# A helical minibinder on the surface of a DNA lyase

The starting design was an 86-residue minibinder that laid its third and fourth helices, and the loop between them, against the DNA-(apurinic or apyrimidinic site) lyase of Desulfurobacterium. Every structure and binding effect here came from computation, with nothing measured.

Target sequence: MNDKVYSKIKKSLSSLTIKDIIHIEENDPQFKALKRMYSHYGTNKVLFIKLVVINALLSYQLPMKGEKYWESFANYFSHNKNINSFPEFLKKNNYRLFNAKLKRFKKAREAVNEIFKTEKDLKNAINNIGEFLNRLSYLLNQKKDAKTVVFAIKMFIYACRIMYNKNIIAPKGIFIPMDSRIKSISDDKNFWKKLEKETKIPLIHIDAILWLSHEKWRK

Starting binder: SSEPAGLVFRKIVRLKAEGISQEQFDQLMEIYAELFRGKAADVGLSEEQFEEARRMQREIAEDVSDGDNTIEEAIEMQEELVEMIQ

Computed backbone of the complex, before any changes:
Amino acid sequence: MNDKVYSKIKKSLSSLTIKDIIHIEENDPQFKALKRMYSHYGTNKVLFIKLVVINALLSYQLPMKGEKYWESFANYFSHNKNINSFPEFLKKNNYRLFNAKLKRFKKAREAVNEIFKTEKDLKNAINNIGEFLNRLSYLLNQKKDAKTVVFAIKMFIYACRIMYNKNIIAPKGIFIPMDSRIKSISDDKNFWKKLEKETKIPLIHIDAILWLSHEKWRK
Amino acid sequence: SSEPAGLVFRKIVRLKAEGISQEQFDQLMEIYAELFRGKAADVGLSEEQFEEARRMQREIAEDVSDGDNTIEEAIEMQEELVEMIQ
Repeated sequence: MNDKVYSKIKKSLSSLTIKDIIHIEENDPQFKALKRMYSHYGTNKVLFIKLVVINALLSYQLPMKGEKYWESFANYFSHNKNINSFPEFLKKNNYRLFNAKLKRFKKAREAVNEIFKTEKDLKNAINNIGEFLNRLSYLLNQKKDAKTVVFAIKMFIYACRIMYNKNIIAPKGIFIPMDSRIKSISDDKNFWKKLEKETKIPLIHIDAILWLSHEKWRK
Repeated sequence: SSEPAGLVFRKIVRLKAEGISQEQFDQLMEIYAELFRGKAADVGLSEEQFEEARRMQREIAEDVSDGDNTIEEAIEMQEELVEMIQ
């Protein structure tokens, strides 16, 4: 464990309020992309959230930077408001391991159709994000700390803040998406668990903050 | 395919699911990479294409321990990647 990197990150995070964190996250290009996309959706919150969650679950082995991928997603689905248009979108913008991704899309579509039948289901998921995570993990047959499952929770929170104009915060105990960027800081799960405990900032929000300053924290 | 590289990869993903150390995983992935280099040369991959395929293959196997991929998914993804480079 690199104590110097840990202390530096902890010090930077300890000065942040919840309001600071939300403001930082609003400058995430992925958040901005979702905000533009939602302006085309009116009151159709259920379709919007299904698309966002599916896209997050497919956000692996990307042929472009994640920020660009989410801009492409937002542009495409602003005008193509149909879950079944995903195969066309994937073929153009997310084509690495396309057949594997198509299989995962079908599982993801079934999962979100089961979870989000009405806006009441969406509000229930907001009121218990931990239970939403558990249910998503079960339906997908993926671990609760799988990187795309946890990333789907992050993007769900962004989308819900946009749709409801509320400062929704993740519960503690949802792990950080352990992608190459986070692993470049530390691949030790105890490093991240300790950081969450000592800063009292949920790891999903730590992920967003570190993403915006990743170069500063590289090993 | 029953080629030696494919058989080694299948063994690596099973061991990863069983929780081998990062050092053991790194060593096994190096053995795999050298076997895969032969396949890559046969199909005419550039060095850049080989390194990109190697990076993708490592991620496929590593995601088994995270539970993001099942063993079956990892094997299918690797087979698709090998077909893609042909």

In the middle of the interface, the binder's Met56, Ile60, Met77 and Glu80 gathered around target Leu97. Farther out, acidic binder side chains faced the target's Arg96, Lys103, Arg104, Lys147 and Lys183.

## The contact face of helices 3 and 4

The first variant, Glu52Arg with Glu80Asp, came out far behind the start in the prediction, with no reliable bound arrangement. Binder Glu52 had formed a salt bridge with target Arg96, which an arginine would tend to repel. Binder Glu80 had hydrogen-bonded to the target backbone at Phe98, Asn99 and Ala100, and aspartate, one carbon shorter, may have lacked the reach.

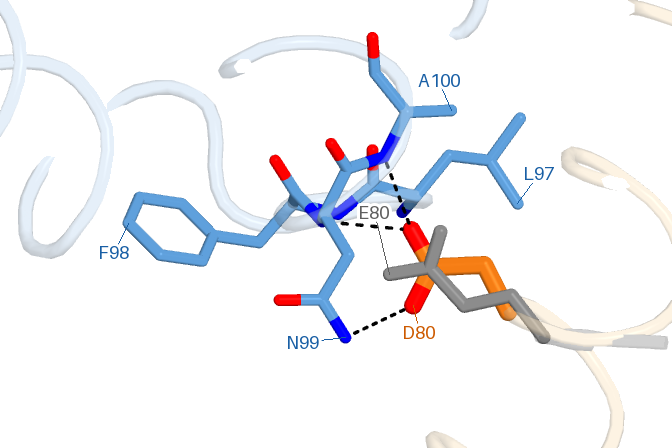
Glu80Asp is shown with the old side chain in gray, the new one in orange, and target Leu97, Phe98, Asn99 and Ala100 in blue. Here and below, any dashes link polar atoms that lie close in one sampled model; the text goes by what most predictions agree on, which may be fewer bonds.

Gly67Glu, Thr70Val and Met77Arg together were strongly disfavored by the calculation, and the binder's placement became uncertain. The two loop residues had only grazed the target, whereas Met77 had nestled against target Tyr60, Leu97 and Ala100. A charge in that largely nonpolar patch was a plausible cause, though the loop changes may have contributed.

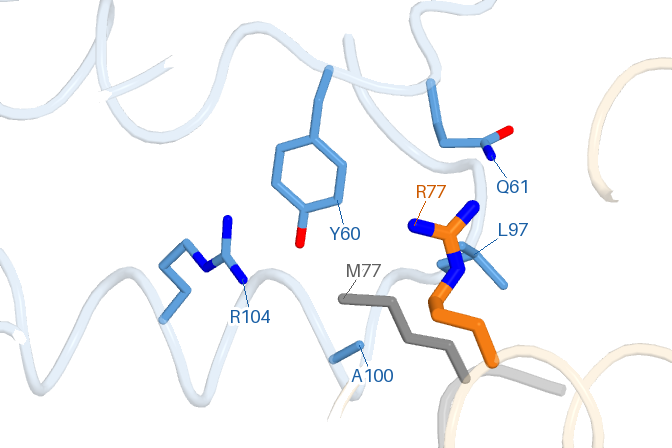
Met77Arg is overlaid on the earlier pose, near target Tyr60, Leu97, Ala100 and Arg104.

Asp63Thr with Glu76Tyr was far inferior by the score. The original acids had paired with target Lys147 and Lys103, respectively. Neutral replacements could not supply those salt bridges, which may explain why no convincing complex emerged.

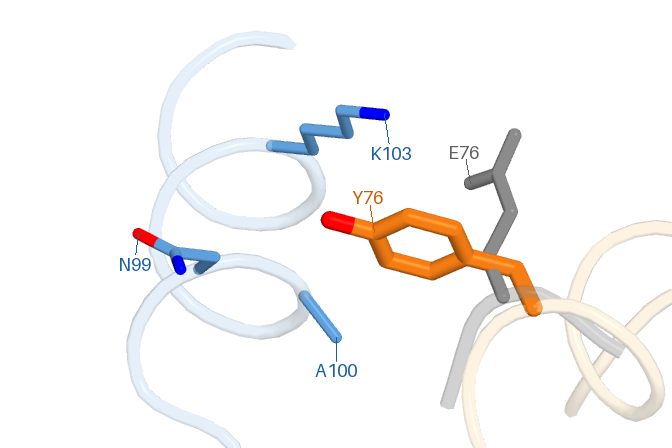
Glu76Tyr is superimposed on the earlier pose beside target Asn99, Ala100 and Lys103.

## Helix 2 and the tip of helix 4

Gly38Val with Ile85Val came out ahead of the start in the prediction. Neither position made a lasting target contact before or after, so contacts did not explain the gain. Replacing a flexible glycine may have steadied helix 2, but the substitutions were never separated. Both were carried forward in the best design so far.

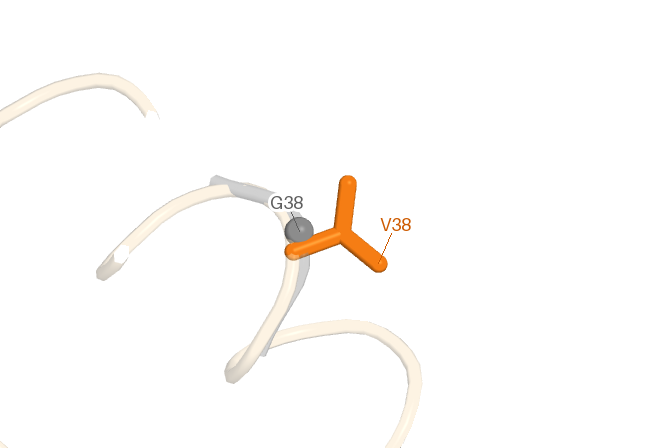
Gly38Val is shown with no target residue near enough to draw.

## The connecting loop and its flanking helices

Adding Asp68Pro, Glu73Tyr and Glu76Met was expected to hurt badly, and left the binding mode unresolved. Binder Asp68 had formed a salt bridge with target Arg104 and hydrogen bonds to target Thr148 and the backbone of Lys147. Proline offered no carboxylate and would constrain the loop. The other substitutions removed the acids pairing with target Arg104, Lys107 and Lys103.

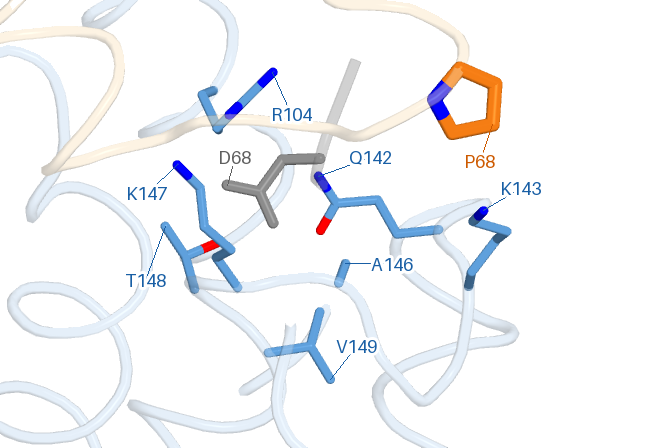
Asp68Pro is laid onto the earlier pose among target Arg104, Gln142, Lys147 and Thr148.

Asp63Ala, Glu80Asp and Leu81Thr fell far behind the best design so far in the prediction, without a dependable fit. Alanine gave up the charge facing target Lys147, and aspartate again shortened the reach toward the target backbone. Binder Leu81 had only brushed target Leu97, although a β-branched threonine could also have weakened helix 4.

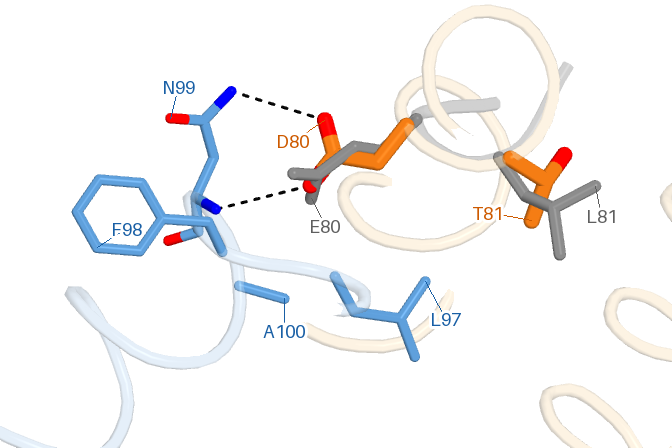
Glu80Asp and Leu81Thr appear beside target Leu97 through Ala100.

The combination of Met56Asn, Asp66Trp and Glu80His was predicted to be very harmful. Binder Met56 had rested against target Gln61, Arg96 and Leu97, binder Asp66 had paired with target Lys183, and binder Glu80 had held the target backbone. Nonpolar surface and two acids went at once, and the model was too uncertain to show what replaced them.

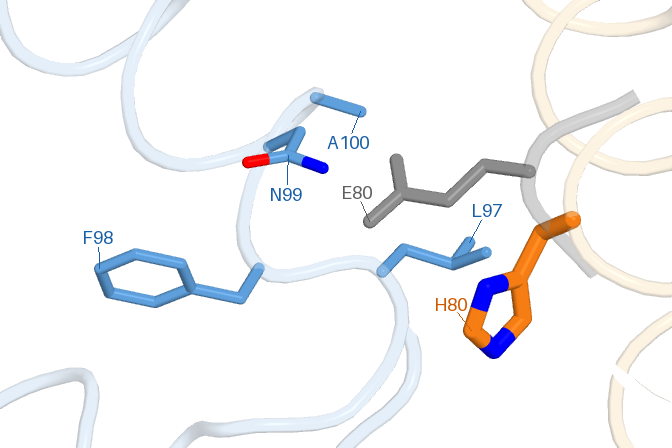
Glu80His is placed on the earlier pose against target Leu97 through Ala100.

With Asp63Gln, Glu80Gln and Leu81Val, the design was again much inferior by the score and had no settled position. Glutamine at 63 could not form the salt bridge to target Lys147. At 80 it kept glutamate's length but lost the charge that suits backbone NH groups. That hinted that reach alone was insufficient, although the accompanying substitutions prevented a firm conclusion.

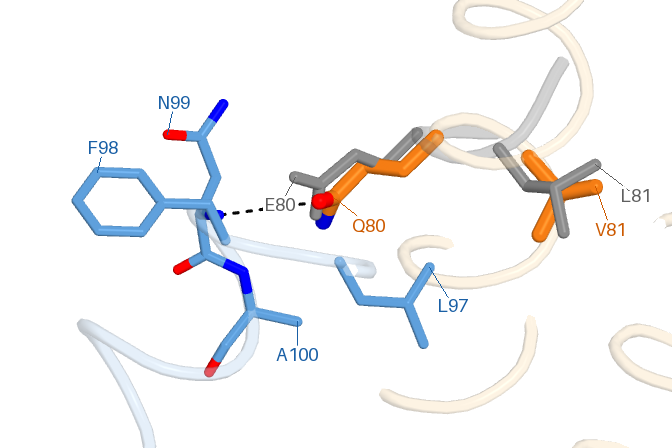
Glu80Gln and Leu81Val are drawn with target Leu97 through Ala100.

## The loop before helix 3

Val43Gly, on its own, was favored by the calculation and joined the best design so far. Neither residue at this position steadily touched the target. Elsewhere, binder Gly67 gained a backbone-to-backbone hydrogen bond with target Lys143, and binder Met84 settled against target Arg96 and Leu97, while binder Asp68 lost its packing against target Thr148. Glycine's conformational freedom may have eased the turn and let the helices sit differently.

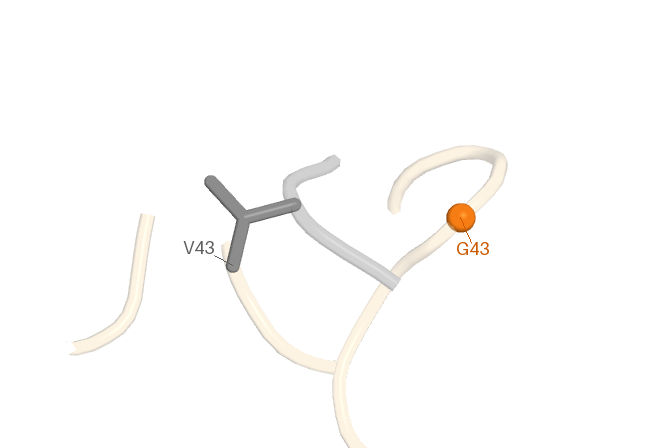
Val43Gly is shown with the old binder laid onto the new pose and no target residue close enough to draw.

## The Leu97 patch and its charged surroundings

Glu80Trp, also alone, came out far behind in the prediction, and the binder could not be placed with confidence. Here the loss traced to one substitution. Glutamate had lain against target Leu97 and Asn99 while hydrogen-bonding to the neighboring backbone. A bulky indole could not accept those bonds and probably crowded the site.

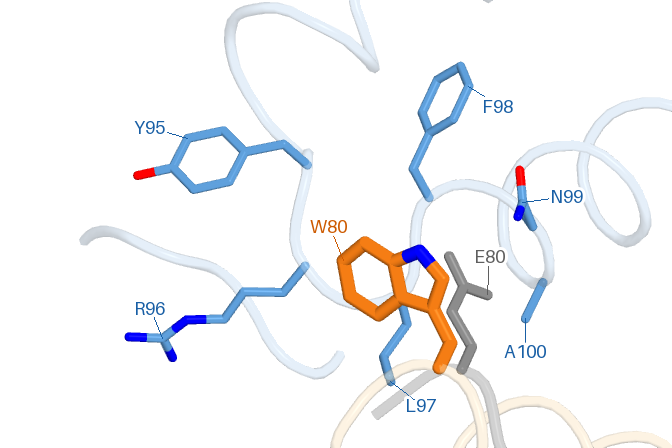
Glu80Trp is seen alongside target Tyr95 through Ala100.

Asn69His with Glu73Lys was heavily disfavored by the calculation, yielding no trustworthy complex. Binder Asn69 had hydrogen-bonded to target Arg104, and binder Glu73 had bridged to target Arg104 and Lys107. Lysine likely turned that attraction into repulsion, though histidine's share was unknown.

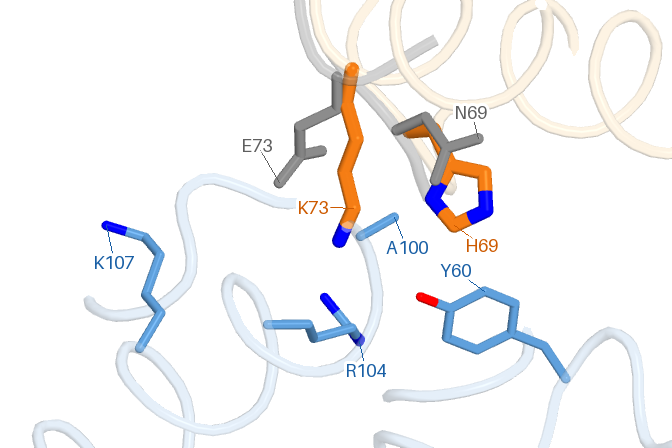
Glu73Lys and Asn69His are shown with target Tyr60, Ala100, Arg104 and Lys107.

Glu59Leu with Glu76Gln was expected to hurt greatly, and its bound geometry was unclear. The glutamates had formed salt bridges with target Lys147 and Lys103, respectively. Neither replacement added much bulk, so lost charge seemed the simplest explanation.

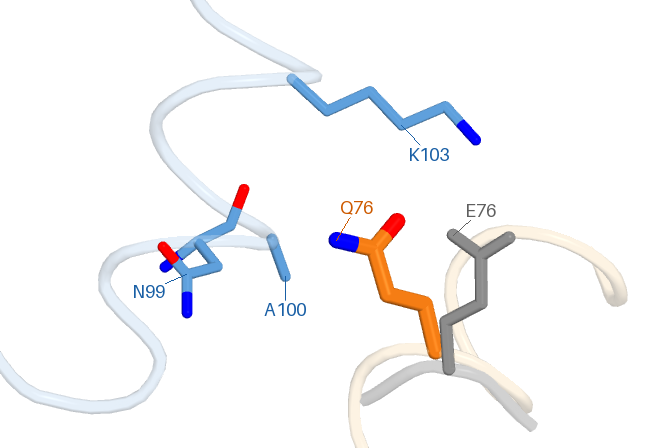
Glu76Gln appears next to target Asn99, Ala100 and Lys103.

The single substitution Met56Asp was far inferior by the score. Aspartate made a salt bridge with target Arg96, but gave up methionine's packing against target Gln61, Arg96 and Leu97, and the backbone hydrogen bond to Gln61. Binder Glu59 gained a hydrogen bond to target Gln61, yet binder Glu52 lost its own bridge to Arg96, and binder Ile60 lost touch with Leu97. Apparently the design had merely traded one salt bridge for another while sacrificing nonpolar contact.

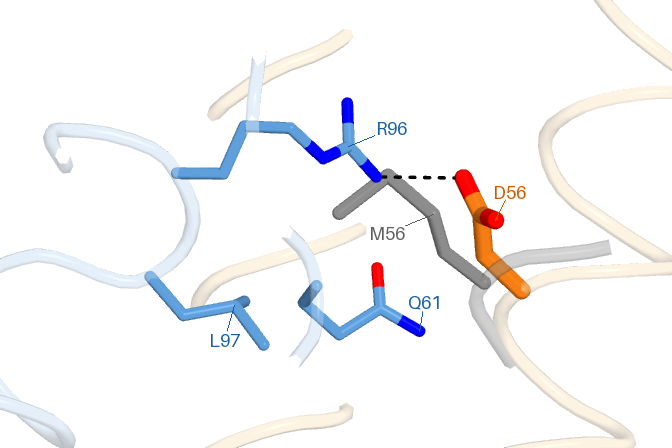
Met56Asp is drawn with target Gln61, Arg96 and Leu97.

Asp63Ser with Asp68His was predicted to be severely harmful, with no well-defined placement. Serine removed the charge paired with target Lys147. Histidine put a larger ring where aspartate had hydrogen-bonded to target Thr148 and the adjacent backbone, a niche that probably suited a compact acid.

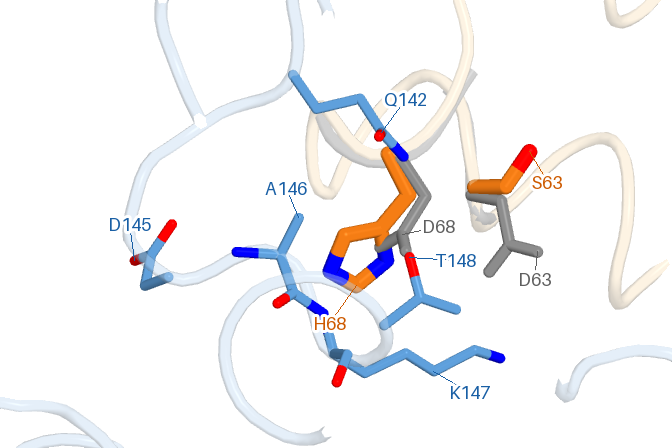
Asp68His and Asp63Ser are overlaid on the earlier pose near target Gln142, Ala146, Lys147 and Thr148.

Glu76Phe with Leu81Phe landed far behind in the prediction and gave no credible bound model. The first substitution removed the acid facing target Lys103, and the second enlarged a side chain that had only skimmed target Leu97. Lost attraction, crowding or both could have been responsible.

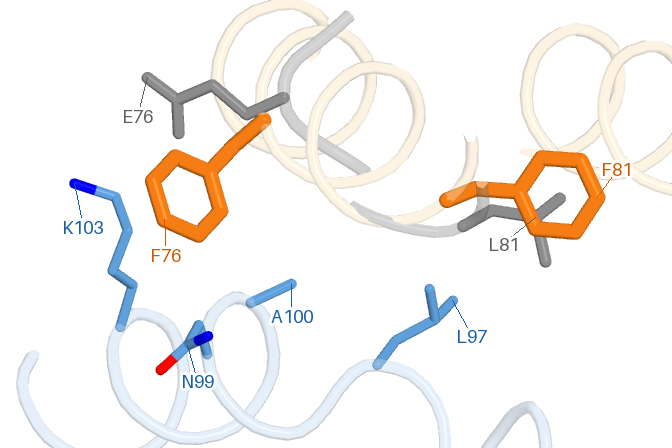
Glu76Phe and Leu81Phe appear with target Leu97, Asn99, Ala100 and Lys103.

## Helices 1 and 2 and the edge of the Leu97 patch

Pro4Glu, Gln22Glu and Met84Glu together were superior by the score and were kept. Binder Met84 had leaned on target Arg96 and Leu97; glutamate still lay against Leu97 and added a hydrogen bond to its backbone. Binder positions 4 and 22 made no persistent target contact in either form. The new bond, the removal of a helical proline, or extra negative charge toward a basic site might each have helped, but none was tested alone.

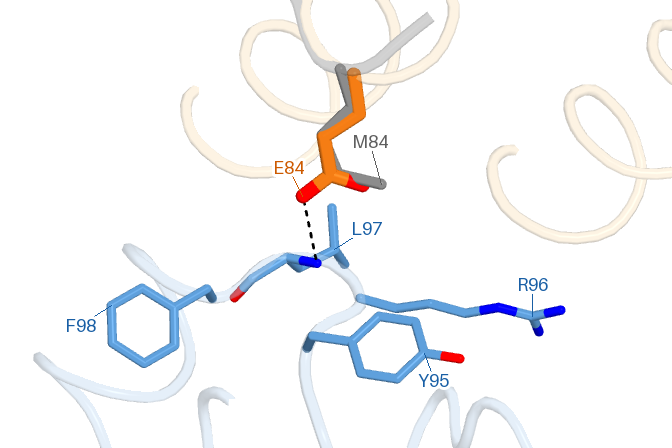
Met84Glu is shown beside target Tyr95, Arg96, Leu97 and Phe98.

## The whole interface

The best design overall carried Pro4Glu, Gln22Glu, Gly38Val, Val43Gly, Met84Glu and Ile85Val. It came out far ahead of the start in the prediction, with a confidently modelled interface.

Final binder: SSEEAGLVFRKIVRLKAEGISEEQFDQLMEIYAELFRVKAADGGLSEEQFEEARRMQREIAEDVSDGDNTIEEAIEMQEELVEEVQ

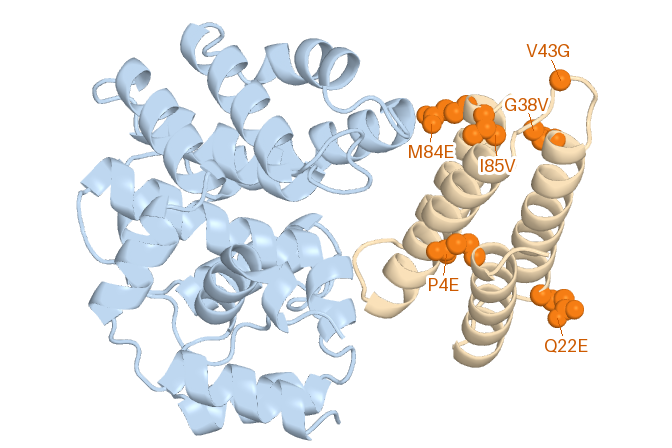
The final complex shows the target in pale blue, the binder in pale orange, and side chains that differ from the start as orange spheres.

So what did this target want? The predictions favored a nonpolar center, with binder Met56, Ile60 and Met77 covering the patch around target Leu97. Beside it, they favored a glutamate at binder position 80, reaching the target backbone from Phe98 to Ala100, and accommodated another at 84. The evidence was clearest at positions 56 and 80, where single substitutions caused large predicted losses.

Around that center, the favored designs kept acids: Glu59 and Asp63 on helix 3, with Asp63 facing target Lys147; Asp68 against target Thr148; Glu73 and Glu76 toward target Arg104, Lys107 and Lys103; and Glu52 and Asp66 toward target Arg96 and Lys183. These were changed only in combinations, so their individual weights remained uncertain.

The calculations argued against charging the central methionines, neutralizing or reversing the surrounding acids, and shortening or enlarging Glu80. They favored keeping that contact face intact while adjusting its edge and the scaffold behind it.